Substitutions in a minibinder designed against a Rhizobium twin-arginine translocation signal domain-containing protein

The starting design is a 67-residue minibinder that rests mainly through its helices on a twin-arginine translocation signal domain-containing protein from Rhizobium. All structures and outcomes described here are computed predictions, not laboratory measurements.

Target sequence: MERRTFLKGAVIAGATPAAAWAPPRSHGLTTLFSDYEHAIELHNDAWEAVGDLADSEAMRAAPSVRIQVGRRIIGKDEAGNDVFQPIYAYGQEEIEEYERTTHGVKMLFAKHEDGKARVDGWFTRSVSEKVGRLNAVKAEAQRVENACGYTAAVEKAKGASTRVRDIEQAILDFVPRTLEDAARKARWIVAELQGNRALMLDRDDIALVALAAIGRAIG

Starting binder sequence: MYVTVELTREQKREILDDPRGAAESLPRVDPSLIPVRDDPEAFRRFKRAVFRAASRGSFRIRFEVAA

Predicted complex (target, then binder):
């Protein structure tokens, strides 16, 4: 049994502040759909701007964030000399993986506990030194990104993406008061999931449960 | 030779949340992209294609890979 007393409504209109009743969190469904389309456009524009800066002359001059950790033989030249190809690492995990191979070989030939401890020490220092070199390259690339406005563009684009997700959540939270609005919400959810544009939605299982309940209530 | 990459919903979300980090991790998910990662010019073109696909609702990327 639900009861709303007129006294709360009258008190709000006459003496009670509007905040004493919970204002609606959202706009109407048509407004939410309109806001969503606008937010998507801004999101698309912002990420295009990020891509444009990523292709800029300044960014092309930035170092690739990687270090050479070794080299491999890929053949021989006409004189019989070995031809080498560099081996790169793009992160600490790849540095450790490369060094682990050498660590394993060195450990096989370590005959005493002192030798094994020395091999472990070498591994730690070698990884640390290479991570330091990678971080130096990363710092230079970051300096370029900051100077040319790439960093700021990414932050703006992430904000635009967050706005899209906020509106998607508001649409999912919208409680339709008519069968027409329930159908409109259900159609939007299905269309966005089928179109994969709704990758901004982070709650597929919840959305699908809500959609199924709405759709089955109609049938 | 072309590589066709279809982005999963999770990959699209990760790219849009952290495009720098997600773009670097994608070749590790598909080893055929290692030659693309190691060529800085090809990698820039790949990242651009990924951003455009993700931001435009396109989830299929056809990308030419050097032999």
């Amino acid at each position: 049994m639900e009861r709303r007393t007129f006294l709360k409504g009258a008190v709000i209109a006459g003496a009670t502040p509007a905040a004493a009743w919970a204002p609606p969190r959202s706009h109407g469904l048509t407004t939410l759909f309109s806001d969503y389309e606008h937010a998507i456009e801004l999101h698309n524009d912002a990420w295009e701007a990020v891509g444009d800066l990523a292709d800029s002359e300044a960014m092309r001059a930035a170092p690739s964030v990687r270090i050479q950790v070794g080299r491999r033989i890929i053949g021989k030249d006409e004189a019989g000399n070995d031809v080498f190809q560099p081996i790169y690492a793009y992160g600490q995990e790849e540095i450790e993986e490369y060094e682990r191979t050498t660590h394993g070989v060195k450990m096989l030939f370590a005959k005493h506990e002192d030798g094994k401890a020395r091999v472990d020490g070498w591994f730690t220092r070698s990884v640390s030194e290479k991570v330091g070199r990678l971080n130096a390259v990363k710092a230079e690339a970051q300096r370029v990104e900051n100077a040319c406005g790439y960093t700021a563009a990414v932050e703006k684009a992430k904000g635009a993406s967050t706005r899209v997700r906020d509106i998607e959540q508001a649409i999912l939270d919208f409680v339709p008061r008519t069968l027409e609005d329930a159908a409109r919400k259900a159609r939007w959810i299905v269309a966005e999931l089928q179109g994969n544009r709704a990758l901004m939605l982070d709650r597929d299982d919840i959305a699908l449960v809500a959609l199924a309940a709405i759709g089955r209530a109609i049938g | 030779m072309y590589v066709t990459v279809e982005l999963t919903r999770e990959q699209k979300r990760e790219i849009l949340d952290d495009p720098r980090g997600a773009a670097e991790s994608l070749p590790r998910v598909d080893p055929s992209l290692i030659p693309v990662r190691d060529d800085p010019e090809a990698f820039r073109r790949f990242k651009r294609a990924v951003f455009r696909a993700a931001s435009r609702g396109s989830f299929r990327i056809r990308f030419e890979v050097a032999a």

Binder helix 1 lies against target W47 and the loop around L199, while helix 2 forms salt bridges with target glutamates. Helix 3 meets the target around Y90, and helix 4 runs along the target helix bearing E48, G51 and D52. Each mutant is made from, and compared with, the parent sequence, meaning the best design up to that point.

The first mutant, R37W, replaces a helix 3 arginine that forms a salt bridge with target E94, lies against target Y90 and hydrogen bonds to that tyrosine through its own backbone. With R37W, the modelled complex seems far more loosely bound. The binder can no longer be placed with confidence. Loss of the charge pair is a plausible cause, as is the bulk of the indole ring.

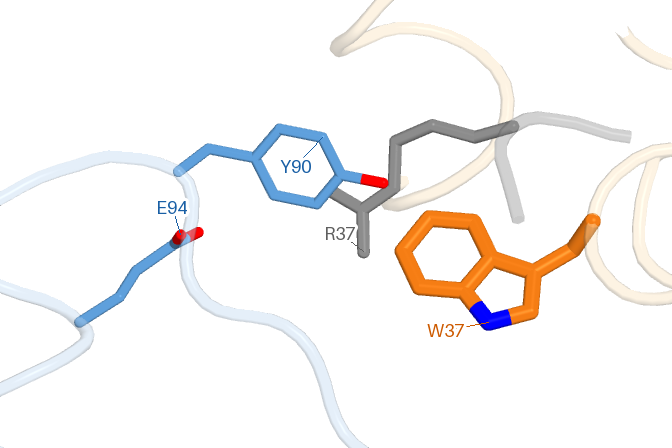
Binder substitution R37W beside target Y90 and E94, with the old side chain in gray, the new one in orange and target residues in blue. Here and below, any dashes link polar atoms that lie close in one sampled model; the description keeps to bonds found in a majority of the models.

R37Y puts tyrosine in place of the same arginine, next to target Y90 and E94. The binder is predicted to rank far below the parent sequence, and its position on the target is uncertain. Tyrosine can donate a hydrogen bond, but this apparently cannot stand in for a positive charge.

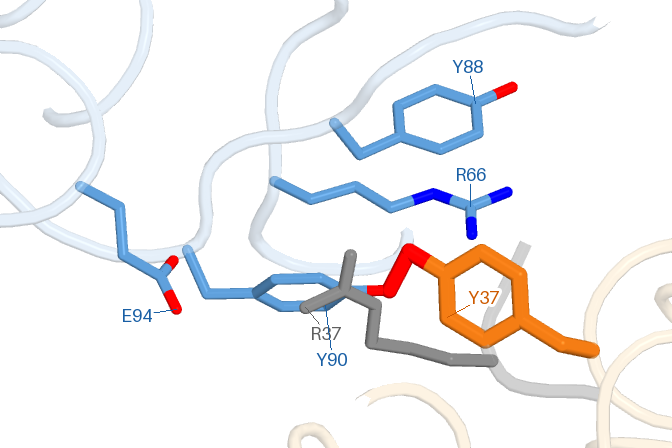
Binder substitution R37Y with target R66, Y88, Y90 and E94.

R37F exchanges that arginine for a purely hydrophobic ring at the target Y90 and E94 site. Against the target, this mutant is computed to perform far worse than the parent sequence. No reliable binding mode emerges. The shared result for three aromatic residues suggests that any ring stacking on offer is a poor trade for a flexible, charged side chain.

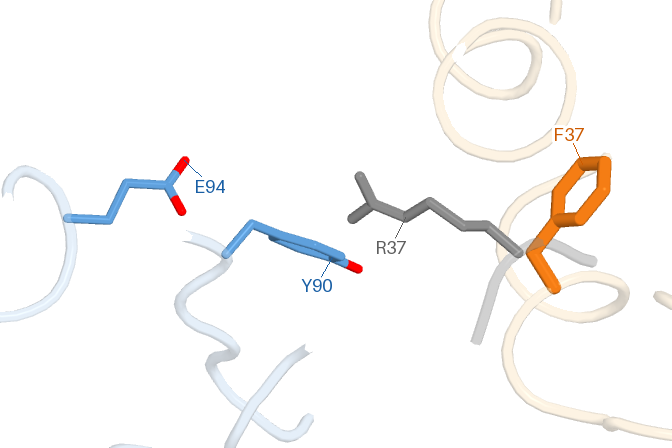
Binder substitution R37F with target Y90 and E94.

R20N shortens a helix 2 residue that forms a salt bridge with target E145. In the prediction, the mutant performs on par with the parent sequence, which is retained. Binder N20 touches target V65 and binder A23 comes against target Y90, while binder R13 loses its salt bridge to target D202. The new packing may offset the lost charge pairs, or those pairs may contribute little.

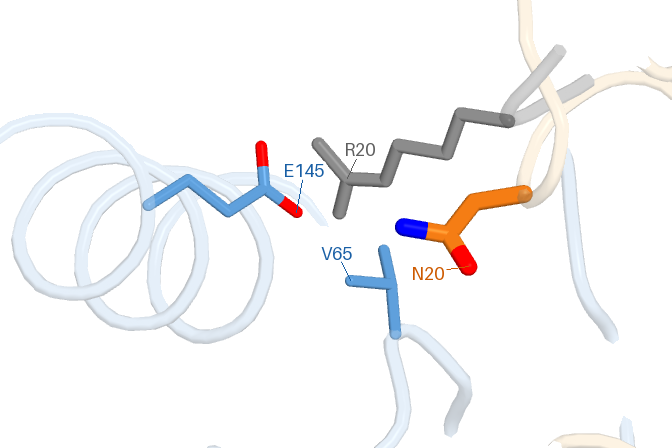
Binder substitution R20N with target V65 and E145, the old binder superimposed on the new pose.

D38L alters a helix 3 aspartate that hydrogen bonds to target Y90, rests on target Y88 and makes a backbone hydrogen bond to target R66. With D38L, the predicted complex seems more loosely bound. Leucine contacts target Q85 and Y88, but the hydrogen bonds are gone. Hydrophobic contact appears not to repay the loss of polar interactions here.

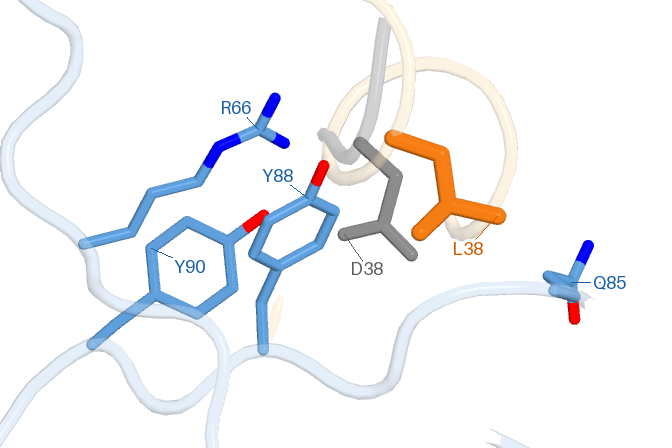
Binder substitution D38L with target R66, Q85, Y88 and Y90.

S55G removes the side chain of a serine in the loop after helix 4, which touches target N44 and hydrogen bonds to it through the binder backbone. The binder is expected to rank above the parent sequence, and S55G is carried forward. The glycine backbone bonds to target H43, while binder R9 gains contact with target D202 and binder E24 with target Y90. Glycine allows backbone angles that other residues disfavor, which may let the loop settle more comfortably.

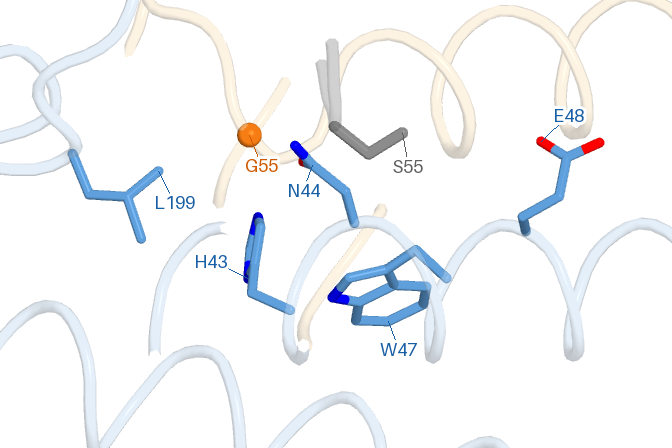
Binder substitution S55G with target H43, N44, W47, E48 and L199.

E24Y changes a helix 2 glutamate that now lies against target Y90 and G91. The mutant is predicted to perform worse than the parent sequence. The tyrosine finds no lasting partner on the target, perhaps because its rigid ring cannot follow the path that glutamate takes along this loop.

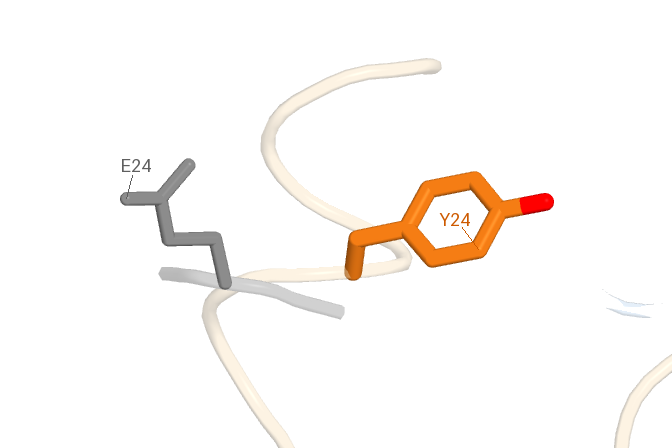
Binder substitution E24Y, the old binder superimposed on the new pose, with no target residue near enough to be drawn.

R37Y is next made in the S55G background, where the arginine still engages target Y90 and E94. Its computed performance is far worse than that of the parent sequence. The binder again lacks a dependable placement, suggesting that the altered loop does not relieve the need for this arginine.

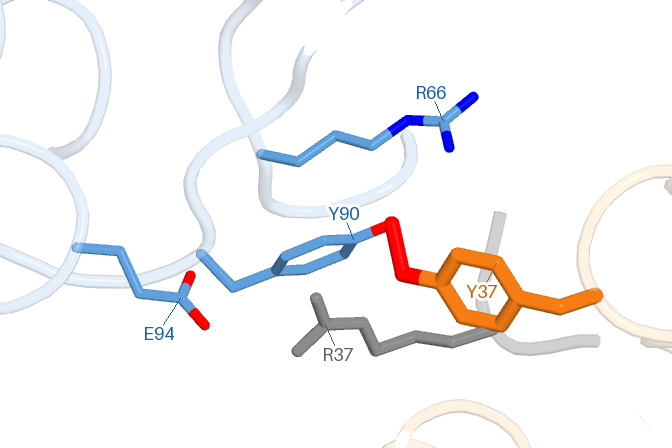
Binder substitution R37Y with target R66, Y90 and E94.

F51Q places a polar amide in helix 4, where phenylalanine covers target W47, V50 and G51. With F51Q, the modelled complex seems much more loosely bound. The arrangement of the two chains becomes too uncertain to assign contacts. A glycine in a helix leaves a shallow surface that a flat ring can cover, and glutamine is probably too polar for this patch.

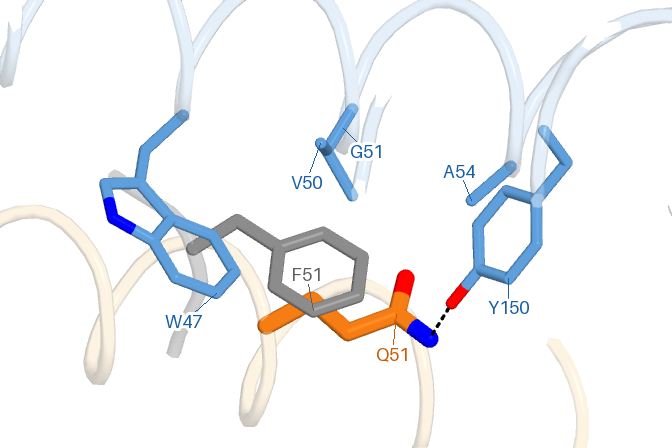
Binder substitution F51Q with target W47, V50, G51, A54 and Y150.

E41L replaces a helix 4 glutamate that only grazes target R60. The binder is predicted to rank far below the parent sequence. Leucine makes no persistent target contact, and binder E24 leaves target Y90, although binder F51 gains target A54. These small changes do not readily explain so large a drop. One possibility is that the glutamate eases repulsion between target R60 and binder R44, which lie close together in the starting design.

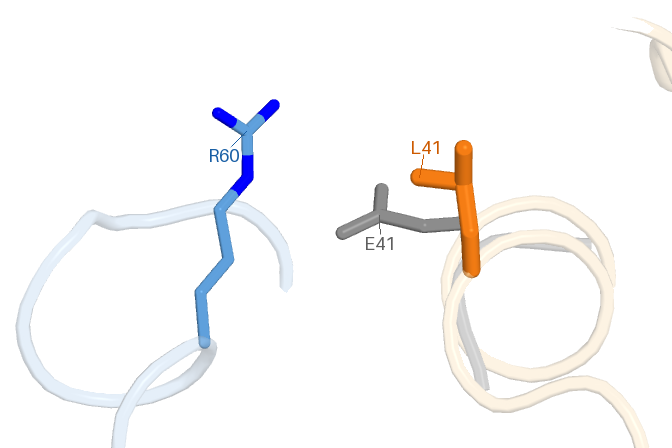
Binder substitution E41L with target R60.

D38N keeps the shape but removes the charge of the aspartate that contacts target R66, Y88 and Y90. Against the target, the mutant is expected to perform far worse than the parent sequence. Asparagine stays on target Y88 without the hydrogen bonds. Elsewhere, binder L16 shifts from target W47 to L199, binder E24 loses target Y90, and binder R20 and F51 reach target Y150 and A54, respectively. Together with D38L, this points to a role for the carboxylate itself, though the contacts do not show why the more conservative change costs more.

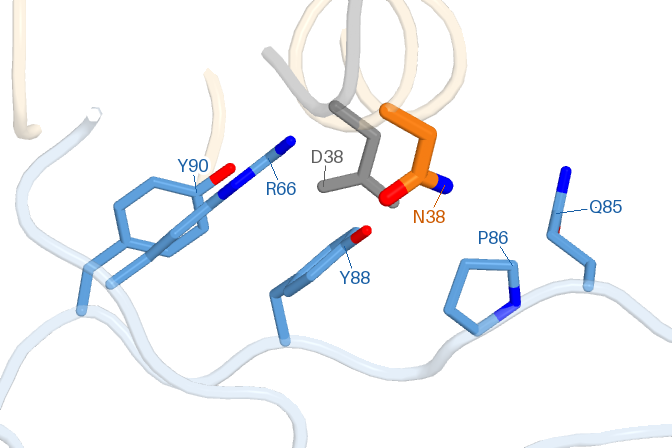
Binder substitution D38N with target R66, Q85, P86, Y88 and Y90.

F51L puts a smaller hydrophobic residue in place of the ring over target W47, V50 and G51. In the prediction, the mutant performs worse than the parent sequence. Leucine keeps target W47 and V50 but misses G51. Binder R52 gains a salt bridge to target D52, while binder A54 loses its backbone hydrogen bond to target H43. Leucine seems to suit the chemistry of the patch while covering too little of it.

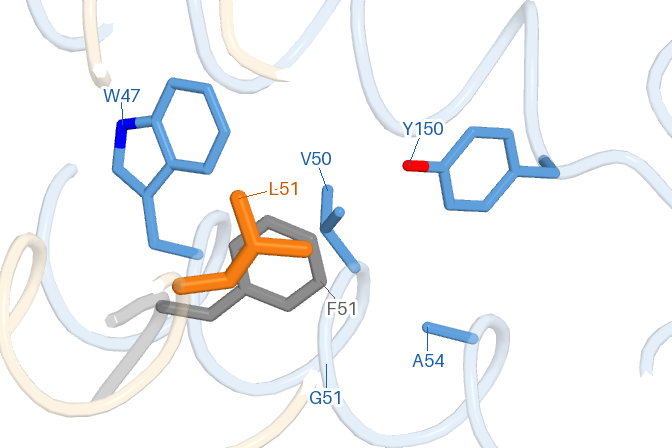
Binder substitution F51L with target W47, V50, G51, A54 and Y150.

I61G removes a side chain in binder strand 2 that has no consistent contact with the target. With I61G, the computed complex seems more tightly bound, and the parent sequence becomes S55G/I61G. The glycine does not engage the target either. However, binder R13 now hydrogen bonds to the backbone of target L199, binder R52 pairs with target D52, and binder A54 rests on target H43. The benefit is presumably indirect, and its mechanism is unclear, since glycine usually destabilizes a strand.

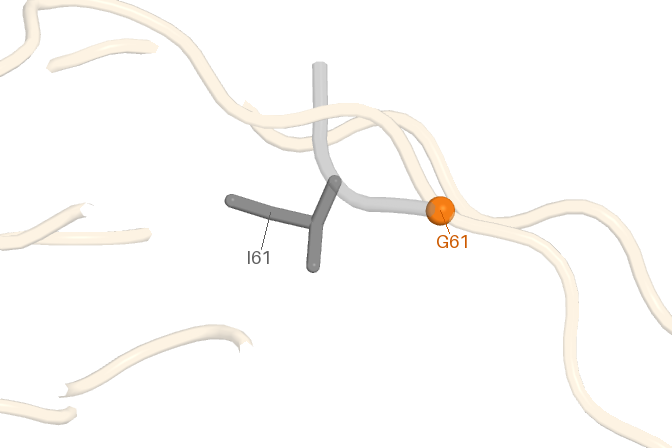
Binder substitution I61G, with no target residue near enough to be drawn.

R48E reverses the charge of a helix 4 arginine that lies over target G51 and D55 and forms salt bridges with target D52 and D55. The binder is predicted to rank far below the parent sequence. No trustworthy docking arrangement remains. The likely reason is that a carboxylate facing these aspartates turns attraction into repulsion.

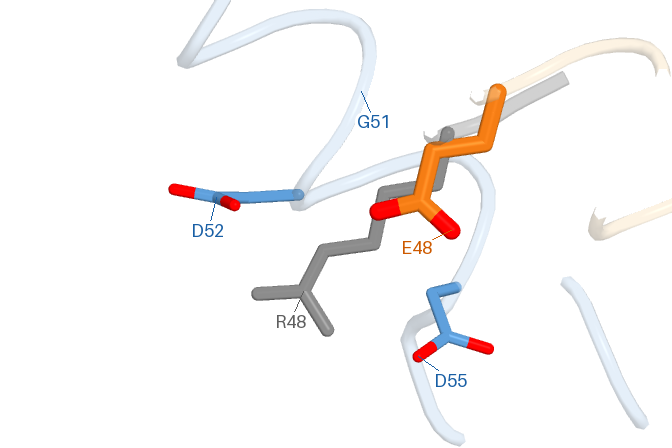
Binder substitution R48E with target G51, D52 and D55.

F51I introduces a beta-branched residue where phenylalanine contacts target W47, V50 and G51. The mutant is computed to perform far worse than the parent sequence. Isoleucine touches the same residues, but binder R13 loses its hydrogen bond to target L199, binder E24 leaves target G91, and binder A54 no longer rests on target H43. Keeping the same neighbors need not mean keeping the same fit, and the branched shape may disturb how helix 4 seats.

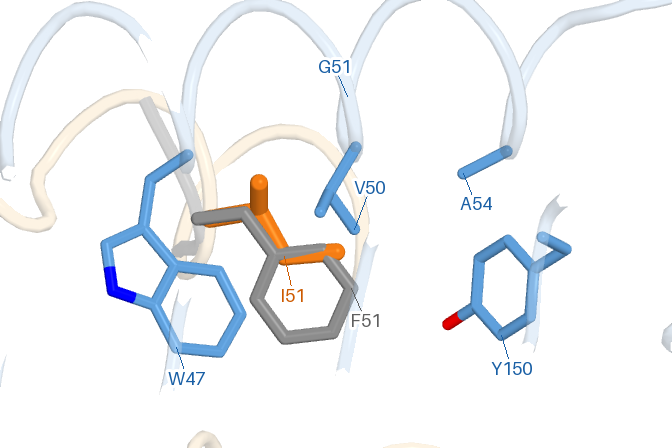
Binder substitution F51I with target W47, V50, G51, A54 and Y150.

A53S adds a hydroxyl to a helix 4 alanine with no regular target partner. The mutant is predicted to perform better than the parent sequence, and A53S is carried forward. Serine likewise makes no stable target contact. Binder R13 trades its hydrogen bond to target L199 for packing against target R165, binder R20 and D38 gain contact with target V65 and Y88, respectively, and binder E24 loses target G91. A subtle adjustment at the end of the helix may be responsible, but the contacts do not establish a cause.

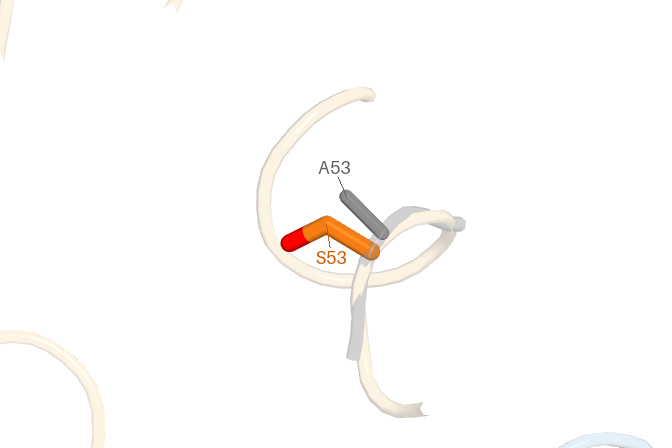
Binder substitution A53S, with no target residue near enough to be drawn.

L16W enlarges a helix 1 leucine that sits against target W47. With L16W, the modelled complex seems far more loosely bound. Tryptophan reaches both target W47 and L199, and binder R48 gains packing against target D52. However, binder R9 loses its hydrogen bond to the backbone of target A198, binder R20 leaves target V65, and binder E41 loses a salt bridge with target R60. The larger ring may act as a wedge, gaining local contact at the expense of the wider interface.

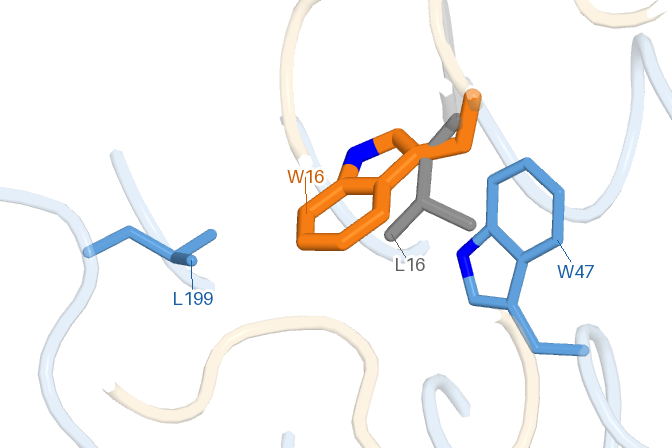
Binder substitution L16W with target W47 and L199.

The best design overall is S55G/I61G/A53S. It is predicted to rank far above the starting design, and its interface is modelled with confidence. In this complex, the backbones of binder A54 and G55 hydrogen bond to target H43 and N44, respectively, and binder G57 and S58 hydrogen bond to target N196.

Final binder sequence: MYVTVELTREQKREILDDPRGAAESLPRVDPSLIPVRDDPEAFRRFKRAVFRSAGRGSFRGRFEVAA

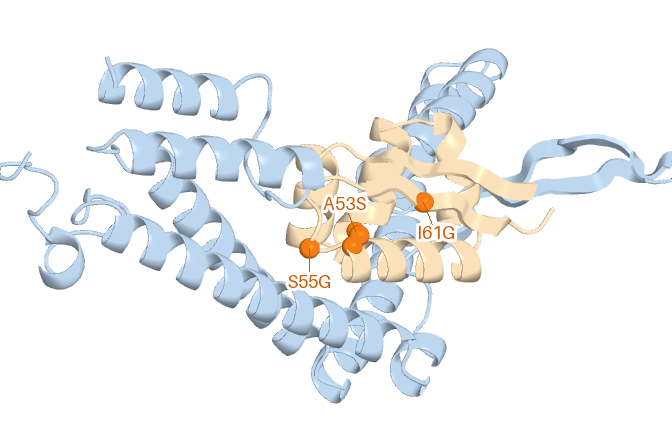
The whole final complex, with the target in pale blue, the binder in pale orange and the side chains that differ from the start as orange spheres.

For this target, the predictions favor a closely fitted hydrophobic patch flanked by complementary charges. Binder position 51 does best with the flat ring of phenylalanine over target W47, V50 and G51, and position 16 does better with leucine than with tryptophan beside target W47. Arginine is favored at binder position 37, for target Y90 and E94, and at position 48, for target D52 and D55. Carboxylates are favored at binder position 38, which hydrogen bonds to target Y90, and at position 41, which faces target R60. Binder position 24 prefers glutamate to tyrosine, whereas position 20 accepts either arginine or asparagine.

The predictions argue against aromatic residues at binder position 37, neutral replacements at 38 or 41, a negative charge at 48, polar or aliphatic replacements at 51, and extra bulk at 16. They favor leaving these contact residues intact and placing small residues at the end of helix 4 and beyond, namely serine at binder position 53 and glycine at 55 and 61, which probably help the existing interface to seat.